Interviewer: The target is a DUF6913 domain-containing protein from Flavobacterium.

Target sequence: MRVVFQRKKALLADLVSKGIVEENIKIVVYKDKIDKKEAYTCPTFGIKNLNLKGEITENLLKDFIKEEFDLLISYYDIEKAMLMLVTQNSKAKFKVGFTSIDKRLNRVMIDTNVREHKVFVNELFKYLKNIKPNII

Starting binder: NSPYEDESDEERIERLLLEGPALIQIIMGSGKASKKDREIVDKFKSALDKGDVTESDLEELLRALRQL

The two are predicted to dock like this:
Amino acid sequence: MRVVFQRKKALLADLVSKGIVEENIKIVVYKDKIDKKEAYTCPTFGIKNLNLKGEITENLLKDFIKEEFDLLISYYDIEKAMLMLVTQNSKAKFKVGFTSIDKRLNRVMIDTNVREHKVFVNELFKYLKNIKPNII
Amino acid sequence: NSPYEDESDEERIERLLLEGPALIQIIMGSGKASKKDREIVDKFKSALDKGDVTESDLEELLRALRQL
Repeated sequence: MRVVFQRKKALLADLVSKGIVEENIKIVVYKDKIDKKEAYTCPTFGIKNLNLKGEITENLLKDFIKEEFDLLISYYDIEKAMLMLVTQNSKAKFKVGFTSIDKRLNRVMIDTNVREHKVFVNELFKYLKNIKPNII
Repeated sequence: NSPYEDESDEERIERLLLEGPALIQIIMGSGKASKKDREIVDKFKSALDKGDVTESDLEELLRALRQL
């Protein structure tokens, strides 16, 4: 089961072209502002899903964080507290992100940005070819 | 420039009040917080109590997190 945190249409298309079955991809999106009139196609969260103790309050997001996915792709290249909190607290077995983000959050960091989705996917798949499914 | 597009002053203040405690929880919950990290956290908490939280205060917490 693969997980993409922060949606990008072109990224999803590139992952599918590399052989990932789309039905095995879950997507979760953080947005600075939630538009109540928008019909979001995937789970979408905002800053108001934090309480004043710094805890995530939305049950769906809490369940997402607790699930032990095989791979979490944290597709953001700008440090924001909500994004970093979700990446850090996720129980995913393997975490991938960008070198522009705190080096301790992700096990593998790719030196590109969100605009270069083909570079990201190509570099990610080089690493994935060398990773055993059971990392114990 | 704010990394949060079209943010009002009220929205910025609300965000700082929500993000700051989240970062503090990450730093303090790690089990690796240094004396310097705790001082940065205490400084942020003081700014919260005074109502004077700024983007600079949040950035200081982010730098402390990066050093863990």

Designer: Every structure and effect on binding here is computed, not measured.

Interviewer: What do the binder mutations Y4W and P21M do?

Designer: They are predicted to be very helpful, and become the incumbent. A binder with no reliable pose gains one, with loop residue W4 against target D32 and M21, in helix 1, against target L52. Replacing proline plausibly steadies that helix, though neither mutation is isolated.

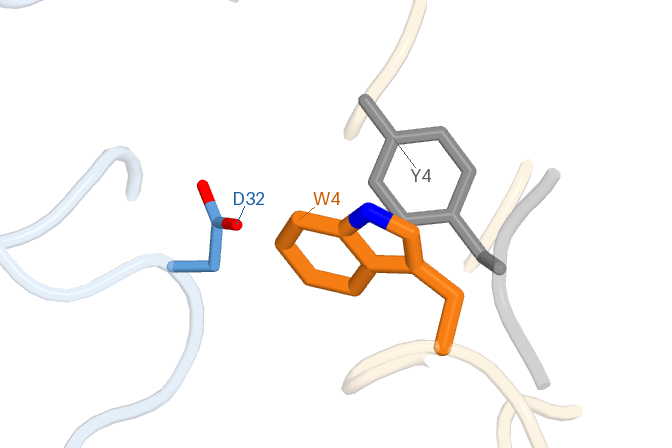
Y4W beside target D32, with the old binder overlaid on the new pose: old side chain gray, new orange, target blue. Dashes in these pictures mark polar contacts in a single prediction; the discussion ignores those that don't recur across predictions.

Interviewer: And L17K with L48V?

Designer: The prediction is harmful. K17 still meets target L52, but the shorter V48, in helix 2, loses it. Binder Q25 also loses its hydrogen bond to the backbone of target G54.

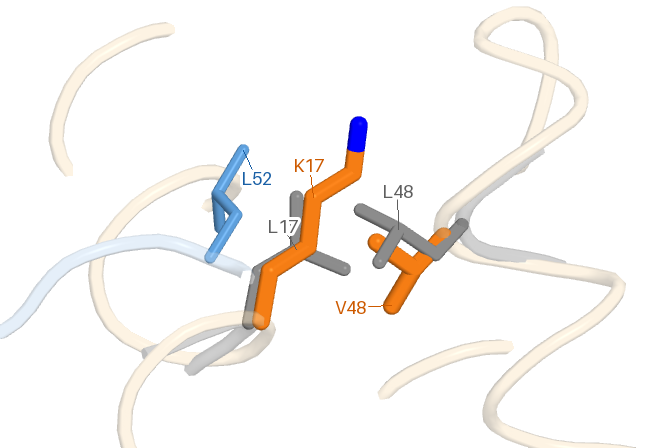
L17K and L48V near target L52.

Interviewer: What about E19F, M21H and A22Y?

Designer: They are predicted to be very harmful, leaving no dependable pose. Binder A22 had rested on target A81 and L85, where tyrosine may not fit, but any of the three could be responsible.

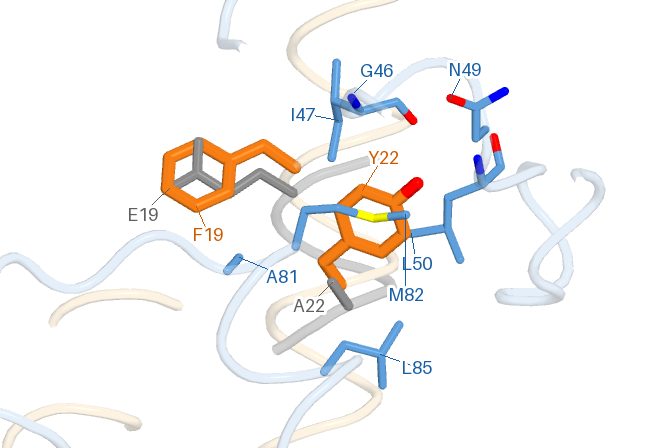
A22Y and E19F overlaid on the incumbent's pose, near target I47, A81 and L85.

Interviewer: How does W4Y fare with L17K?

Designer: The pair is predicted to be harmless, so the incumbent stays. Y4 adds a hydrogen bond to target D32, while K17 only grazes target L52 and binder Q25 and L48 lose contacts. Gains and losses may cancel.

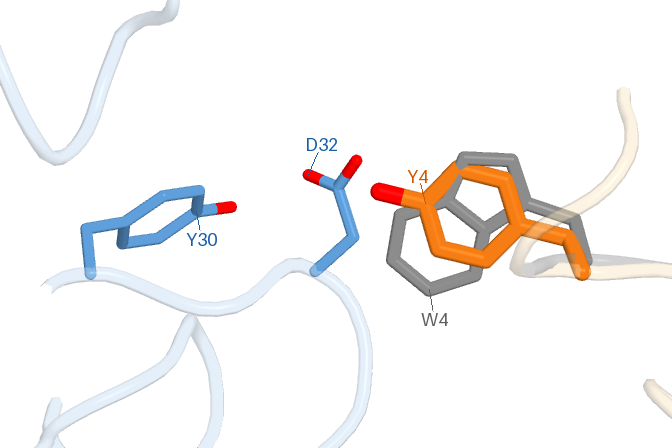
W4Y beside target Y30 and D32.

Interviewer: And R15Y with I26E?

Designer: Very harmful, by prediction, with no settled pose. Binder R15 only brushed target I47, but I26 lay against target M84, L85 and Q88. Putting a charge on that largely nonpolar patch is the likelier problem.

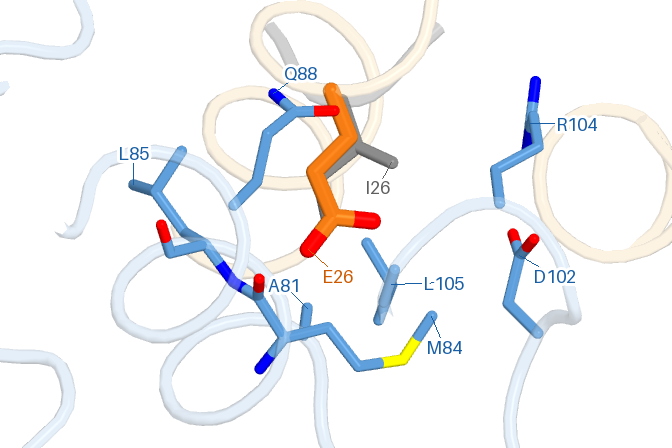
I26E overlaid on the incumbent's pose, near target M84, L85 and Q88.

Interviewer: What comes of R15I and G29L?

Designer: They are predicted to be harmless but are not kept. Both helix 1 side chains make fuller contact, I15 with target I47 and L29 with target Q88, while binder Q25 loses its backbone hydrogen bond to Q88. Extra contact need not bring improvement.

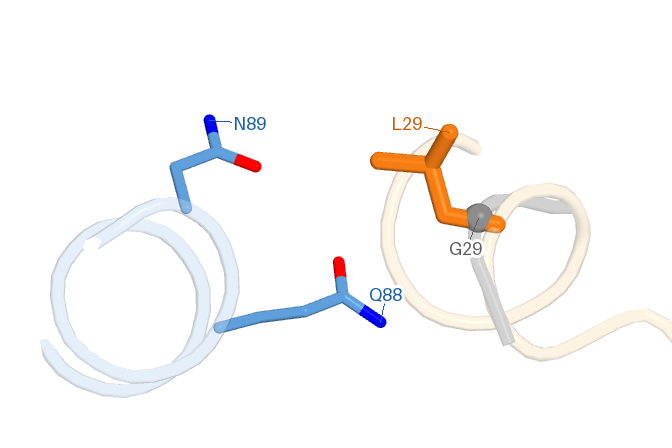
G29L beside target Q88 and N89.

Interviewer: What about L18K and Q25R?

Designer: The predicted effect is very harmful, despite new polar contacts. K18 hydrogen-bonds to the backbone of target I47 and L50, and R25 forms a salt bridge with target E55. However, binder positions 22 and 25 both leave target L85, and burying lysine where leucine met target I47 and L52 is probably costly.

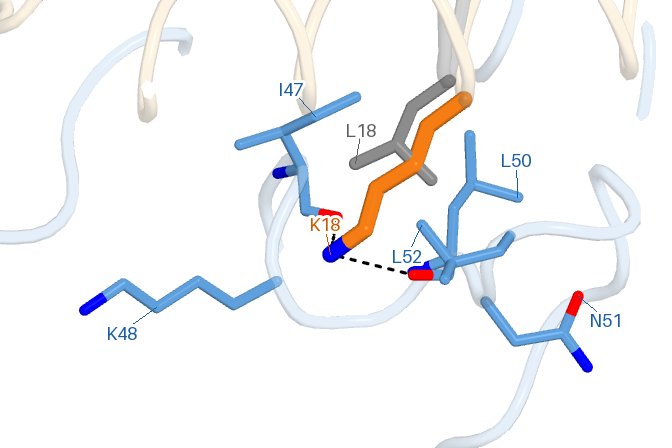
L18K among target I47, L50, N51 and L52.

Interviewer: And P3L with A22E?

Designer: These are predicted to be very harmful, and the pose becomes uncertain. Binder P3 had touched target D32. Glutamate at 22 would press a larger, charged group against nonpolar target A81 and L85, though its effect is not isolated.

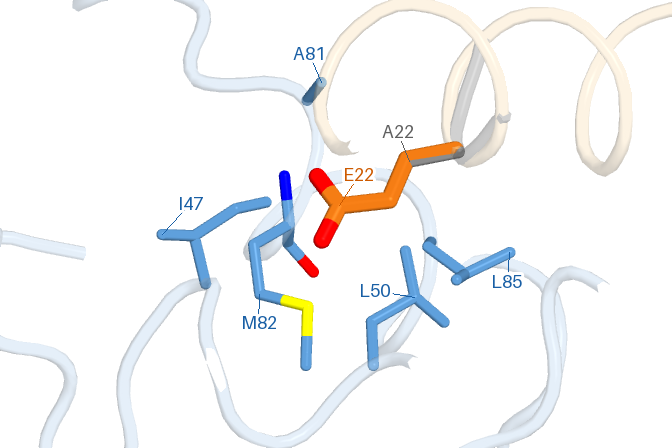
A22E overlaid on the incumbent's pose, near target A81 and L85.

Interviewer: What happens with W4Y, I26F and K50S?

Designer: They come out harmless in the prediction, leaving the incumbent in place. Y4 hydrogen-bonds to target D32, and F26 trades target L85 for D102, R104 and L105. Binder Q25 loses two hydrogen bonds, perhaps offsetting this. Position 50 makes no lasting contact either way.

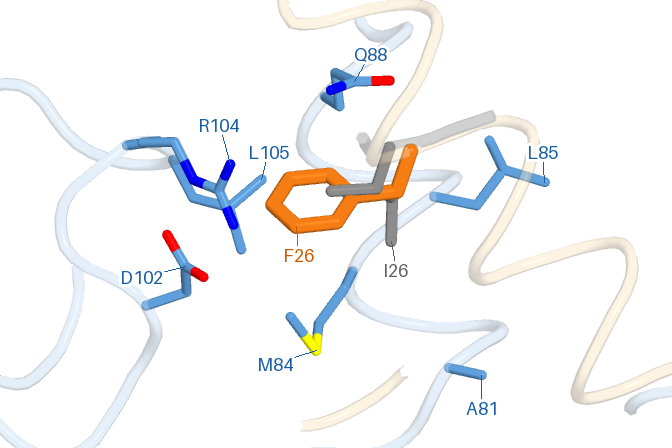
I26F among target M84, Q88, D102, R104 and L105.

Interviewer: And E19Q with L48I?

Designer: That pair is predicted to be very harmful. The pose shifts, Q19 only skims target A81, and I48 loses target L52. The contacts do not explain why such conservative mutations cost so much.

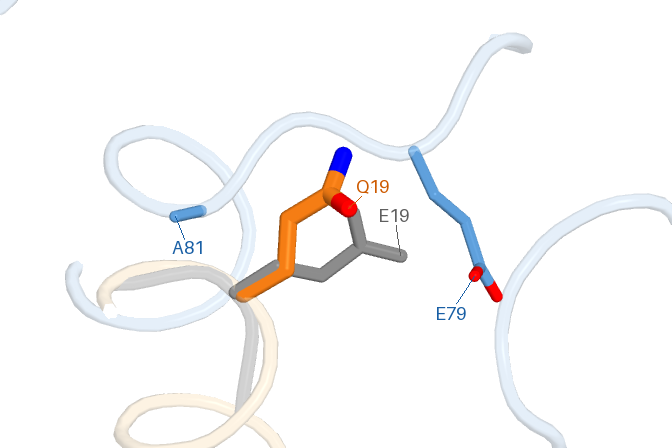
E19Q near target E79 and A81, with the old binder overlaid on the new pose.

Interviewer: What about I26F, K32T and L48V?

Designer: They are predicted to be helpful, and all three enter the incumbent. F26 again reaches target D102, R104 and L105. Loop residue T32 hydrogen-bonds to R104, as does the backbone of binder L68, while V48 hardly reaches target L52. Since I26F brought no net gain in its earlier combination, replacing a lysine near the target's arginine may matter.

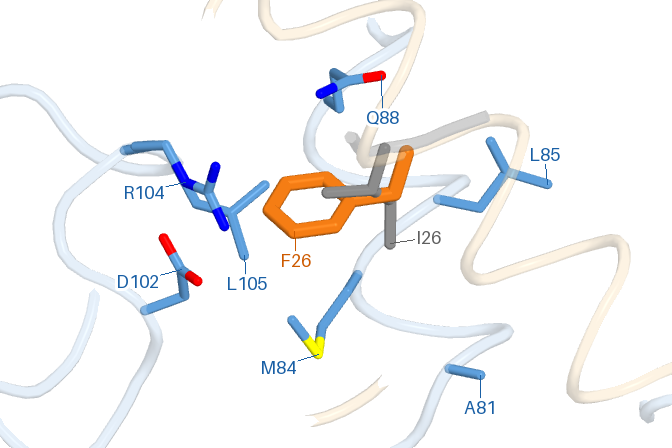
I26F near target M84, Q88 and R104.

Interviewer: How do L17A, E19I and L68D fare?

Designer: They are predicted to be very harmful, with no credible pose. Binder L17 had grazed target L52, E19 lay against target I47, and L68 bonded to target R104 through its backbone. The damage cannot be pinned on one mutation.

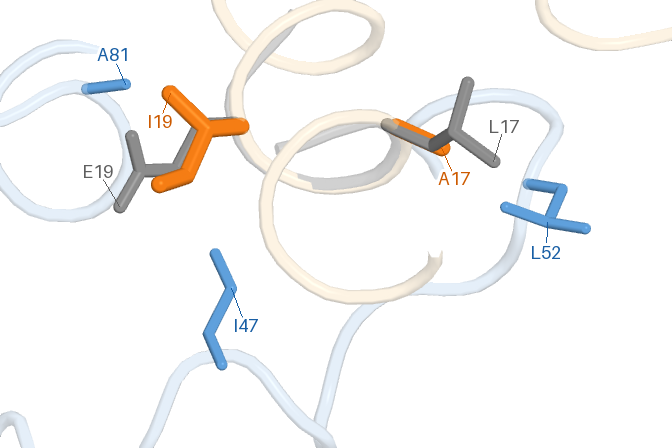
E19I and L17A with target I47, L52 and A81.

Interviewer: And L18V, L23Q and G29A?

Designer: The prediction is again very harmful, and no clear pose emerges. Valine may be too short to span target I47, N51 and L52 as leucine did, and glutamine puts a polar group against target A81. Binder G29 had made little contact.

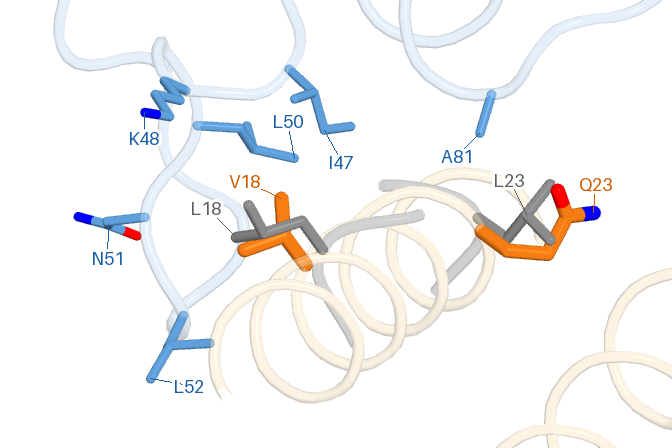
L18V and L23Q near target I47, N51, L52 and A81.

Interviewer: What do S2N and W4Y do?

Designer: They are predicted to be helpful, and both join the incumbent. Tyrosine's hydrogen bond to target D32 is the visible gain, since position 2 has no steady contact before or after. Yet earlier trials containing W4Y were neutral, so it cannot take sole credit.

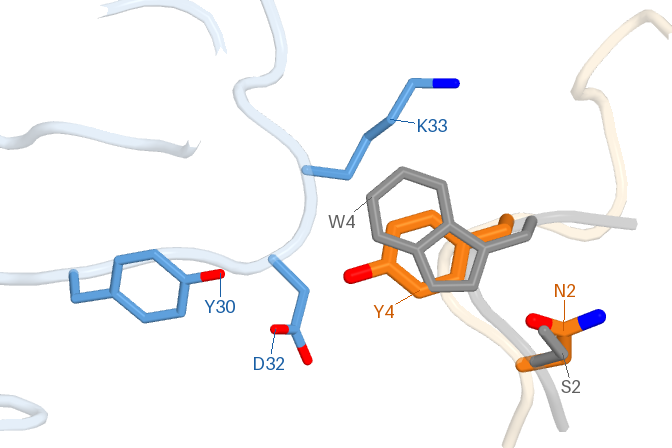
W4Y and S2N near target Y30, D32 and K33.

Interviewer: And E14F with E19G?

Designer: Their predicted effect is very harmful. The binder adopts a different pose, with F14 on target Q88, R104 and L105, which binder F26 had covered. Glycine gives up the contact with target I47 and may loosen helix 1.

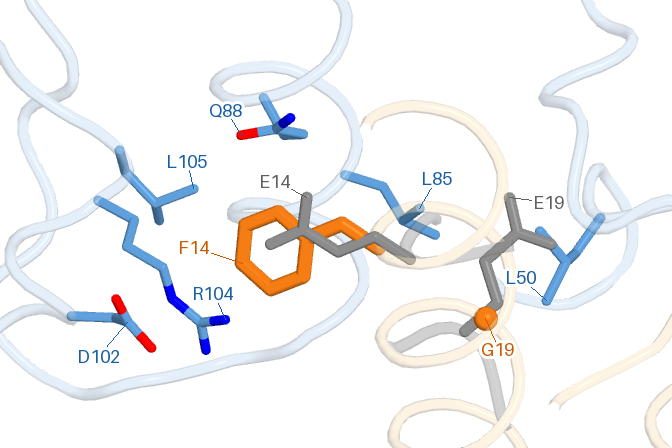
E14F and E19G near target L85, Q88, R104 and L105, with the old binder overlaid on the new pose.

Interviewer: What about Y4W, M21F and L23T?

Designer: The set is predicted to be very harmful. F21 keeps methionine's contacts with target L52 and K53, but W4 loses the hydrogen bond to target D32, and the smaller T23 scarcely reaches target A81. Binder L68 also loses its bond to target R104.

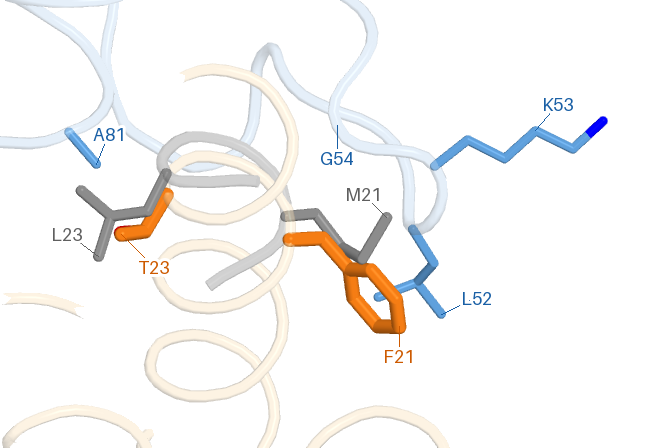
M21F and L23T near target L52, K53 and A81.

Interviewer: And A22V, L23F and Q25K?

Designer: They are predicted to be very harmful, with no trustworthy pose. Bulkier residues at 22 and 23 may crowd target A81 and L85, and lysine replaces the glutamine that lay on target G54 and L85.

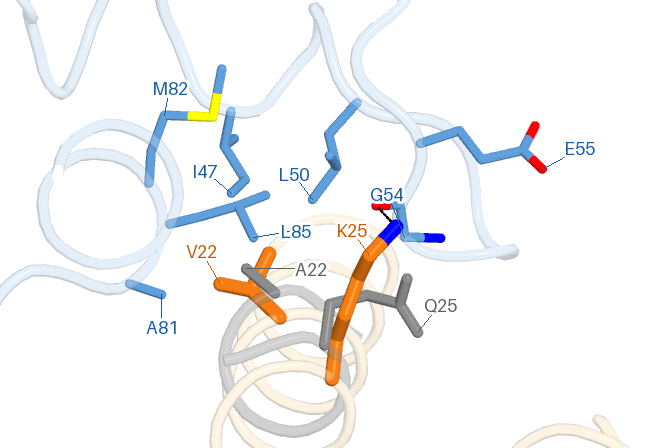
A22V and Q25K near target G54, A81 and L85.

Interviewer: Which design is best overall?

Designer: The incumbent, carrying S2N, P21M, I26F, K32T and L48V, with tyrosine restored at 4. It has a confident modelled interface and is predicted to bind far better than the start.

Final binder: NNPYEDESDEERIERLLLEGMALIQFIMGSGTASKKDREIVDKFKSAVDKGDVTESDLEELLRALRQL

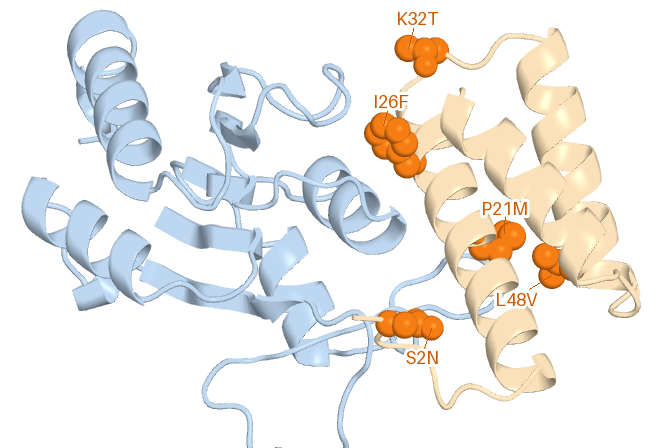
The final complex, target pale blue and binder pale orange, with side chains that differ from the start as orange spheres.

Interviewer: What does this target want from a binder?

Designer: The predictions favor a largely nonpolar face on helix 1: leucine at 18 against target I47 and L52, methionine at 21 against target L52 and K53, a small alanine at 22 and leucine at 23 against target A81, and phenylalanine at 26 between target M84 and L105. Binder Q25 covers target G54 and L85, and V48 supports the contact with target L52. At the edges, they favor hydrogen bonds from binder Y4 to target D32 and from binder T32 to target R104.

They argue against charge at 18, 22 or 26, anything larger than alanine at 22, and replacing E19, L23 or Q25. Because these mutations always came in groups, each warning remains an inference.